Student: The target is a DUF7674 family protein from Nocardioides, with this sequence: MSVRDDSAMMRSSDFVNLVIERVPEAEPKVRENLADNDGELLLHLLMSDLLRLAVSWFDHGMADPLERLLAAVDGGLAEGDDYVKGAVAVSFVDDTGWWESSTQPFIEAWPAGLQAEVDRQRSHRM

The starting minibinder is: MKLEEILEAALEFVEEKEPSVKGNPEAKYKLMDKIKEILKEIGVPENIIDEVMYTVKYYLFYILN

In silico complex, binder last:
């Protein structure tokens, strides 16, 4: 890994700060994660909670917080280090169950970067 | 035991075993099961096990293939 790659990449703490800044509605989930895990941030578990929030907001028509959350997660995929990218790819995108017909309306609302990750994962399963 | 230490050990084990599971999803899931059993045996808290296993999955399926 080159020094330039390391200096440009978002770490898990940077991602969490982005989430709190852009999506203050998600801050209780961050606090819960830290409290449940003795002050240690478990990013995959947090990302799973963020997916559940996103699904809930989609189901209840909460377009504004949903859009802001999806943009933050998309940013994590685009700019994150390997740990952040992995959390988005597995605990958000894969865990959505993009192979199910029932999830397609939700996924259609995703930013282009997240939809591209679905396409990448689909090509691996084929 | 800290998350980073456990992750480093688990990924080192994955790298050692990767040639034997490359291109074989069933073997990768069996390796994941073995790693999970080892973590349980040494007393790693379940939330940390879950976090480690998600990271191992990413490494096996999306990094190493």
């Amino acid at each position: 890994m080159s020094v330039r790659d390391d200096s440009a990449m978002m770490r898990s703490s940077d991602f969490v700060n982005l989430v709190i800044e852009r999506v203050p509605e998600a801050e209780p989930k961050v606090r819960e994660n830290l409290a449940d895990n003795d002050g240690e941030l478990l990013l995959h578990l947090l990302m799973s909670d963020l997916l559940r929030l996103a699904v809930s907001w989609f189901d209840h028509g909460m377009a504004d917080p949903l859009e802001r959350l999806l943009a933050a997660v998309d940013g994590g995929l685009a700019e994150g280090d390997d740990y952040v990218k992995g959390a988005v790819a597995v605990s958000f995108v894969d865990d959505t169950g993009w192979w199910e017909s029932s999830t397609q309306p939700f996924i259609e609302a995703w930013p282009a970067g997240l939809q591209a990750e679905v396409d990448r994962q689909r090509s691996h399963r084929m | 035991m800290k998350l980073e230490e456990i992750l480093e050990a688990a990924l080192e084990f994955v790298e050692e075993k990767e040639p034997s599971v490359k291109g074989n999803p069933e073997a990768k899931y069996k390796l994941m099961d073995k790693i999970k059993e080892i973590l349980k045996e040494i007393g790693v808290p379940e939330n940390i096990i879950d976090e480690v296993m998600y990271t191992v999955k990413y490494y096996l399926f999306y990094i190493l293939n």

Tutor: All structures and binding effects discussed here are computed predictions, not laboratory measurements.

Student: What does Y62->L do to the binder?

Tutor: That variant scores below the starting sequence, which remains the parent sequence. Y62, on the binder's third helix, rests against target V90 and Q121. With leucine there, the binder cannot be placed reliably on the target, which suggests that the reach or flat face of the aromatic ring matters.

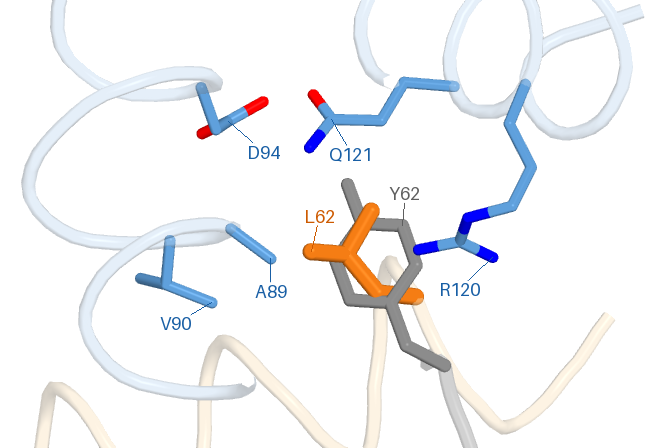
Y62->L near target A89, V90, D94, R120 and Q121, with the old side chain gray, the new one orange and target residues blue. Here and below, any dashes link polar atoms that lie close in one sampled model; only those that persist from model to model count as bonds in the text.

Student: How about L3->I, on the first helix?

Tutor: It scores about level with the parent sequence, so leucine stays. Binder L3 only grazes target E40, L41, L42 and Y83, and isoleucine still brushes E40 and L42. A few contacts shift elsewhere, but such a loose fit seems to accept either side chain.

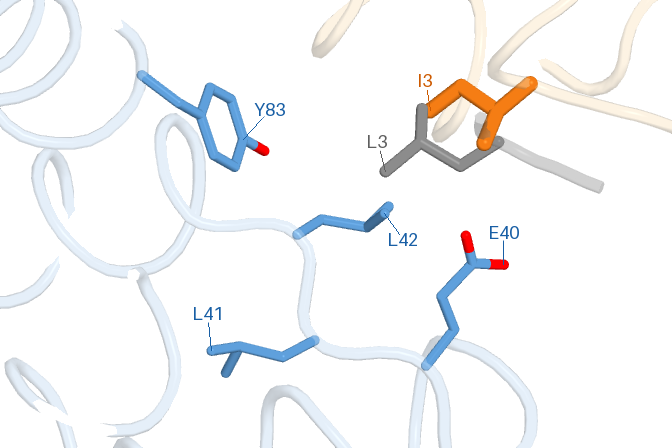
L3->I beside target E40, L41, L42 and Y83.

Student: What happens with E51->D?

Tutor: This variant scores far above the parent sequence and takes its place. On the third helix, binder E51 lies against target L42, L43 and H44, hydrogen bonding to Y83 and the backbone of L43, H44 and L45. Aspartate has the same charge but is one carbon shorter. It keeps the bonds to Y83 and the H44 backbone, and nestles against L42, H44 and Y83.

The binder also shifts, bringing its L3 and L7 onto target Y83 and its I48 onto target E40. That new seating may outweigh the losses, which include a salt bridge from binder K57 to target D94.

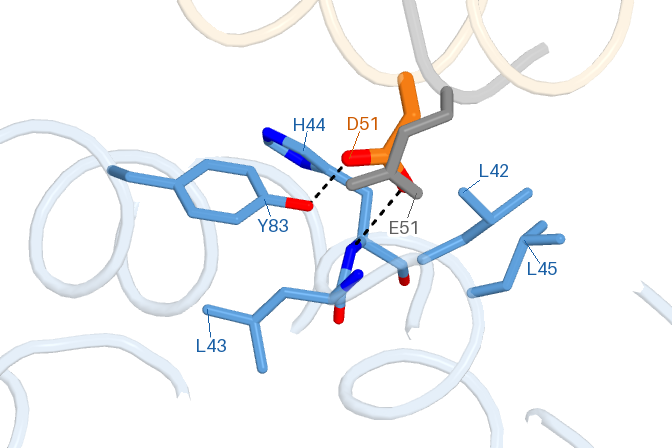
E51->D with target L42, L43, H44, L45 and Y83.

Student: With D51 in place, what does Y58->W do?

Tutor: It scores far above the parent sequence and is carried forward too. Binder Y58, on the third helix, covers target K85, G86 and A89. Tryptophan keeps those contacts and extends to D82 and V90. Glycine and alanine leave room on a helix surface, and the broader ring plausibly fills that shallow patch better.

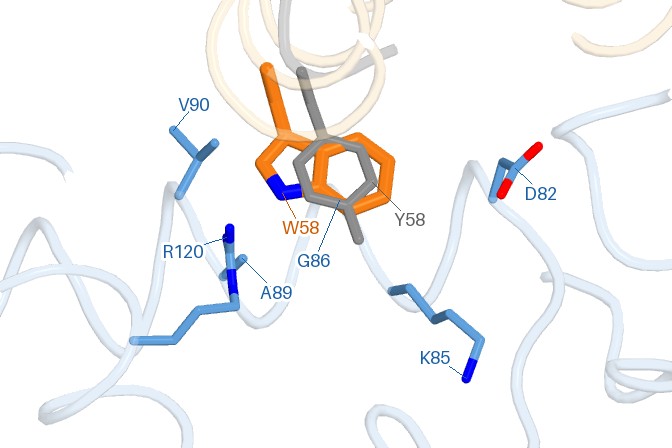
Y58->W with target D82, K85, G86, A89, V90 and R120.

Student: And D51->E, now that W58 is present?

Tutor: Restoring glutamate scores far below the parent sequence, so D51 stays. Glutamate keeps aspartate's partners and regains contact with target L43, including a backbone hydrogen bond. More contacts therefore need not mean better predicted binding. The shorter acid is favored with either ring at position 58, perhaps because it lets the helix sit better.

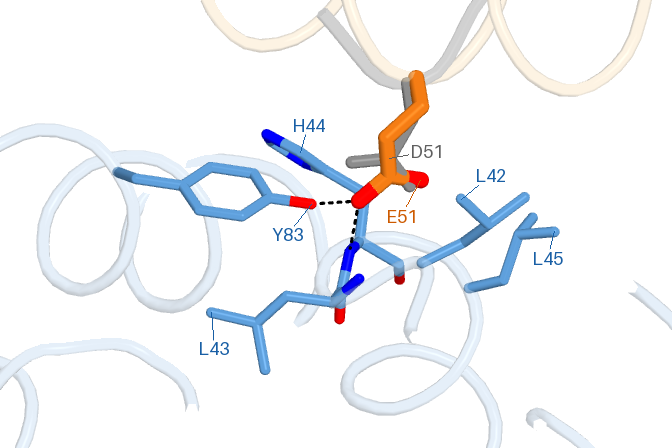
D51->E among target L42, L43, H44, L45 and Y83.

Student: How does L3->F fare?

Tutor: Far below the parent sequence, and it is dropped. Binder L3 now leans on target E40 and Y83. Phenylalanine adds target L42, but binder I48 loses its contact with target E40, and binder E4 ends up near that same acid. The bulky ring may disturb its neighbors' fit.

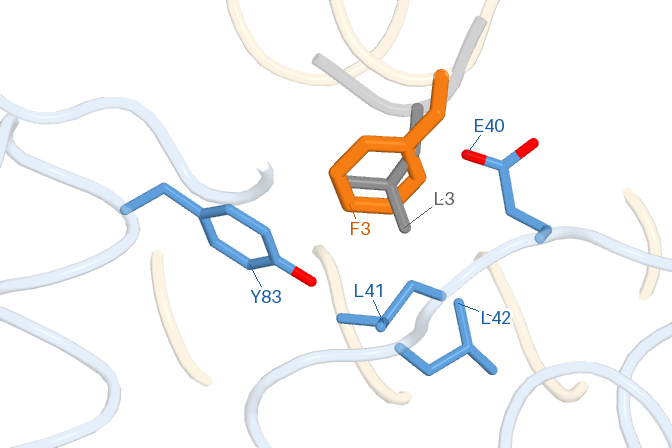
L3->F beside target E40, L41, L42 and Y83.

Student: What about P45->K?

Tutor: The variant scores far below the parent sequence, so proline remains. Binder P45 sits in the loop before the third helix with no lasting target contact, whereas lysine forms a salt bridge with target D38. That gain does not explain the drop. Possibly proline's rigidity helps hold the loop in shape.

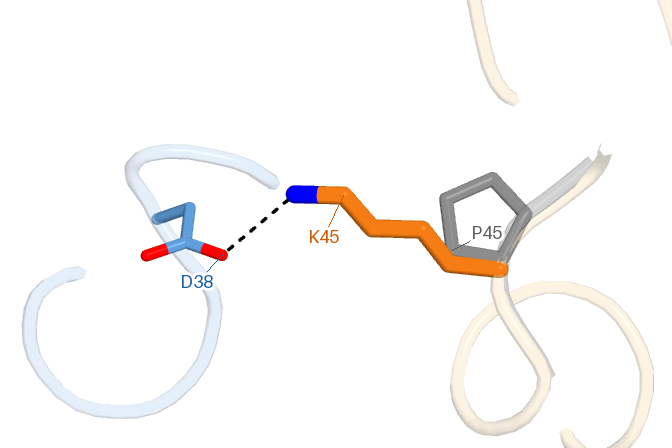
P45->K and target D38.

Student: Where does Y59->W land?

Tutor: It scores far below the parent sequence and is set aside. Either ring at this third-helix position lies against target D82, and binder F61 picks up a contact with target M126. The contacts offer no clear reason for the loss.

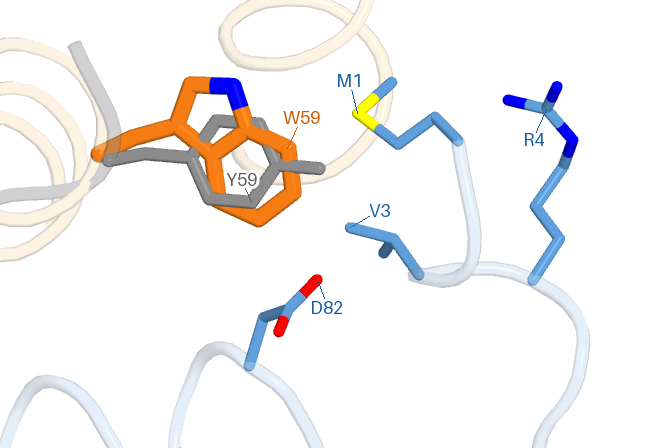
Y59->W with target M1, V3, R4 and D82.

Student: What comes of T55->P?

Tutor: Proline scores far below the parent sequence and is discarded. Binder T55 hydrogen bonds to target H44, while the variant has no dependable bound arrangement. Proline both removes the hydroxyl and tends to break helices, so either effect could be responsible.

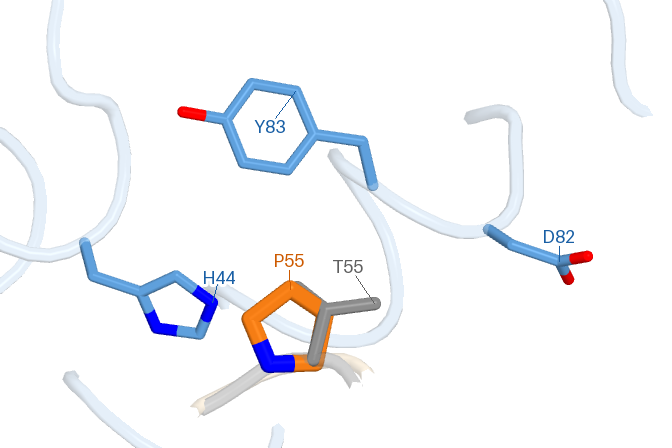
T55->P overlaid on the parent's pose, with target H44, D82 and Y83.

Student: And T55->V?

Tutor: Valine also scores far below the parent sequence, so T55 is retained. Again the binder's placement is uncertain. Valine has nearly the shape of threonine but lacks its hydroxyl, which points more directly to the importance of the hydrogen bond with target H44.

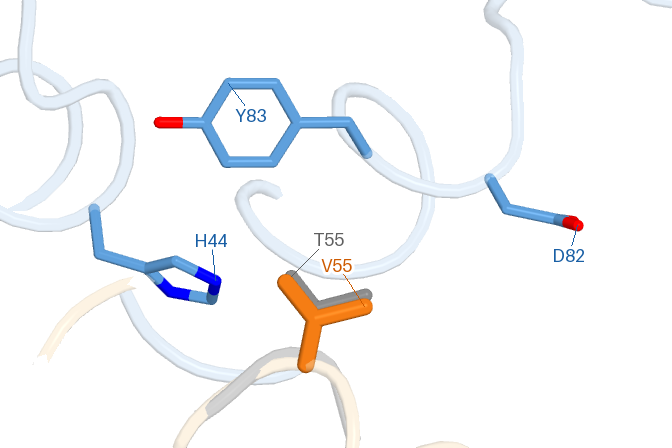
T55->V overlaid on the parent's pose, with target H44, D82 and Y83.

Student: What is the effect of W58->N?

Tutor: It scores far below the parent sequence, which keeps its tryptophan. That ring spans target D82, K85, G86, A89 and V90, and with asparagine no convincing complex emerges. A small polar side chain presumably cannot cover the same surface.

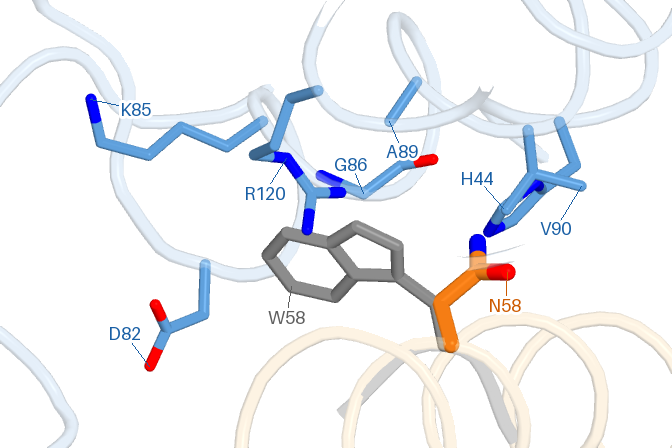
W58->N superimposed on the parent's pose, near target D82, K85, G86, A89 and V90.

Student: How does Y59->E compare?

Tutor: This one scores far below the parent sequence, and Y59 stays. The binder's tyrosine rests on target D82, but the variant finds no well-defined position. Glutamate removes the ring and would put a negative charge beside that acid, so lost packing and repulsion are both plausible causes.

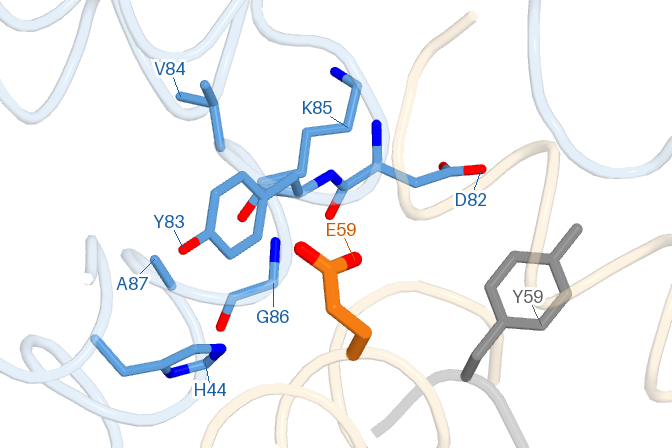
Y59->E superimposed on the parent's pose, near target H44 and D82 through A87.

Student: What about the charge reversal E12->K?

Tutor: The variant and the parent sequence score about the same, and it is not adopted. Neither side chain at this first-helix position makes lasting contact with the target, which probably explains the tolerance.

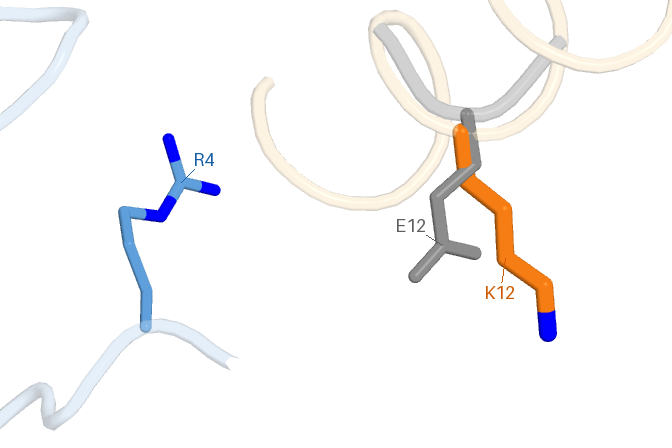
E12->K and target R4.

Student: What does L64->F do?

Tutor: It scores far below the parent sequence, so leucine is kept. Neither residue, near the end of the third helix, engages the target consistently. Elsewhere, binder Y62 loses contact with target H124, while binder Y59 gains a hydrogen bond to target D82. The effect may be indirect, but the contacts leave its cause open.

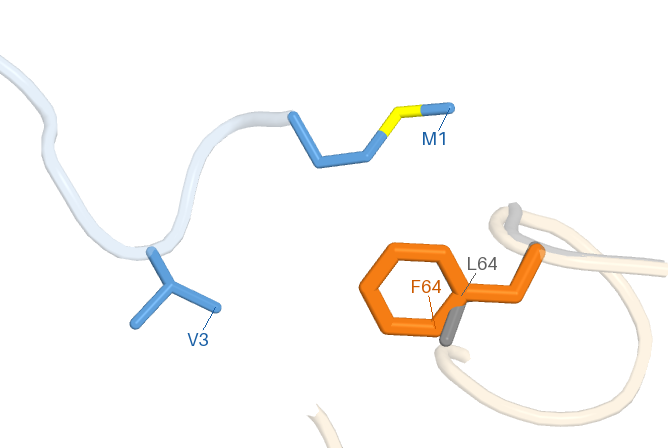
L64->F with target M1 and V3.

Student: And E15->M?

Tutor: Methionine scores on a par with the parent sequence and is not carried forward. Like the glutamate it replaces on the first helix, it has no persistent target partner, so losing the charge appears to matter little.

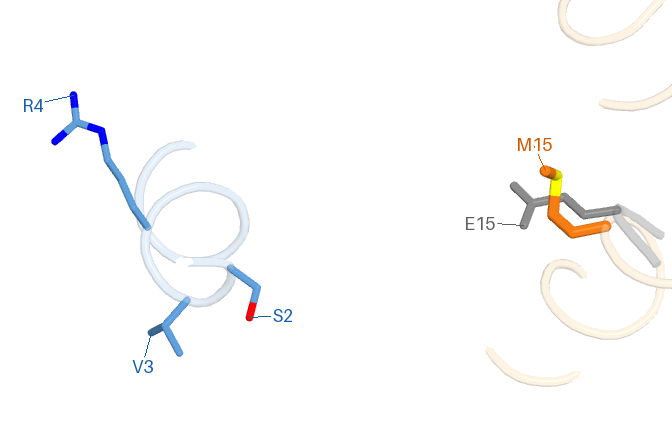
E15->M with target S2, V3 and R4.

Student: How does E8->D turn out?

Tutor: It scores roughly even with the parent sequence, which stands. Binder E8, on the first helix, has no stable target contact. Aspartate forms a salt bridge with target R4 but also approaches target D6, so attraction and repulsion may cancel.

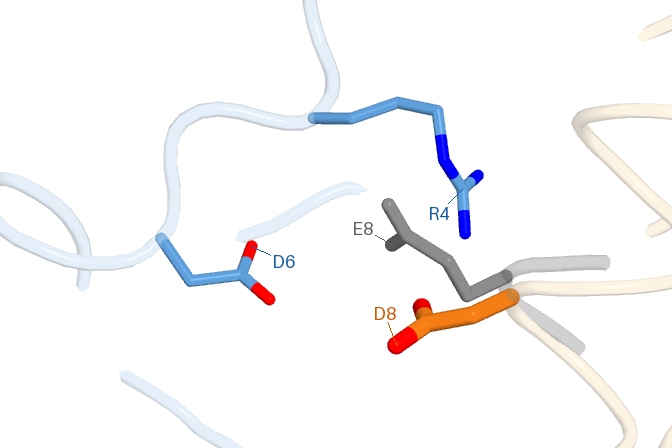
E8->D with target R4 and D6.

Student: What happens with Y54->W?

Tutor: It scores about level with the parent sequence, and tyrosine stays. Binder Y54, on the third helix, lies against target H44. Tryptophan keeps that contact and also reaches target V90, with no clear predicted benefit.

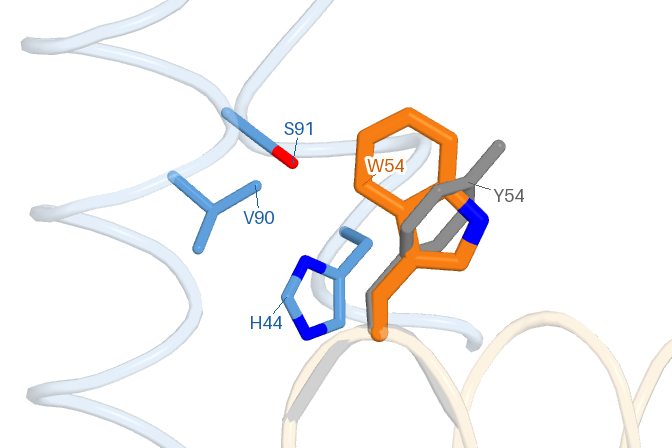
Y54->W beside target H44, V90 and S91.

Student: Which design is best overall?

Tutor: The one carrying E51->D + Y58->W, which scores far above the start and has a confidently predicted interface. Its sequence is: MKLEEILEAALEFVEEKEPSVKGNPEAKYKLMDKIKEILKEIGVPENIIDDVMYTVKWYLFYILN

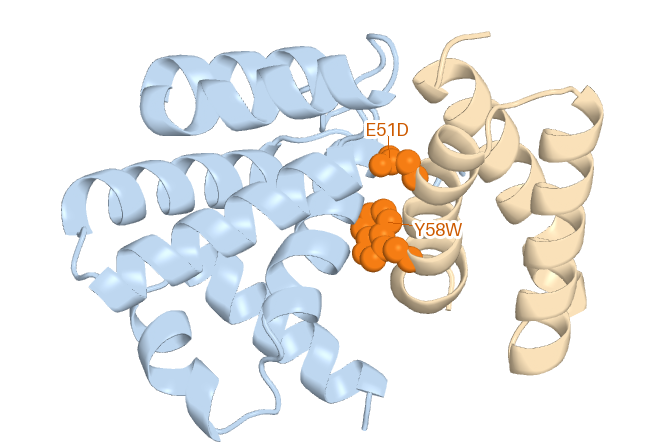
The whole final complex, with the target pale blue, the binder pale orange and the side chains changed by E51->D + Y58->W as orange spheres.

Student: So what does this target want from a binder?

Tutor: The predictions favor an interface carried by the third helix, combining precise polar contacts with aromatic packing. Binder position 51 does best with a short acid that hydrogen bonds to target Y83 and the H44 backbone, and position 55 with threonine, whose hydroxyl can bond to target H44. Position 58 favors a broad tryptophan ring over target G86 and A89. Tyrosine is preferred at binder position 59, against target D82, and at 62, against target H124, while 54 accepts tyrosine or tryptophan. Around this core, binder L3 and L7 meet target Y83, binder N47 bonds to target N37, and binder I48 touches target E40.

The predictions disfavor a longer acid at binder position 51, valine or proline at 55, a small polar residue at 58, an acid at 59 and leucine at 62. They also count against larger aromatics at 3, 59 and 64, and lysine in place of the loop's P45. Positions 8, 12 and 15 tolerate the mutations tried. Extra bulk is favored only at position 58, where the target's small side chains appear to leave room for it.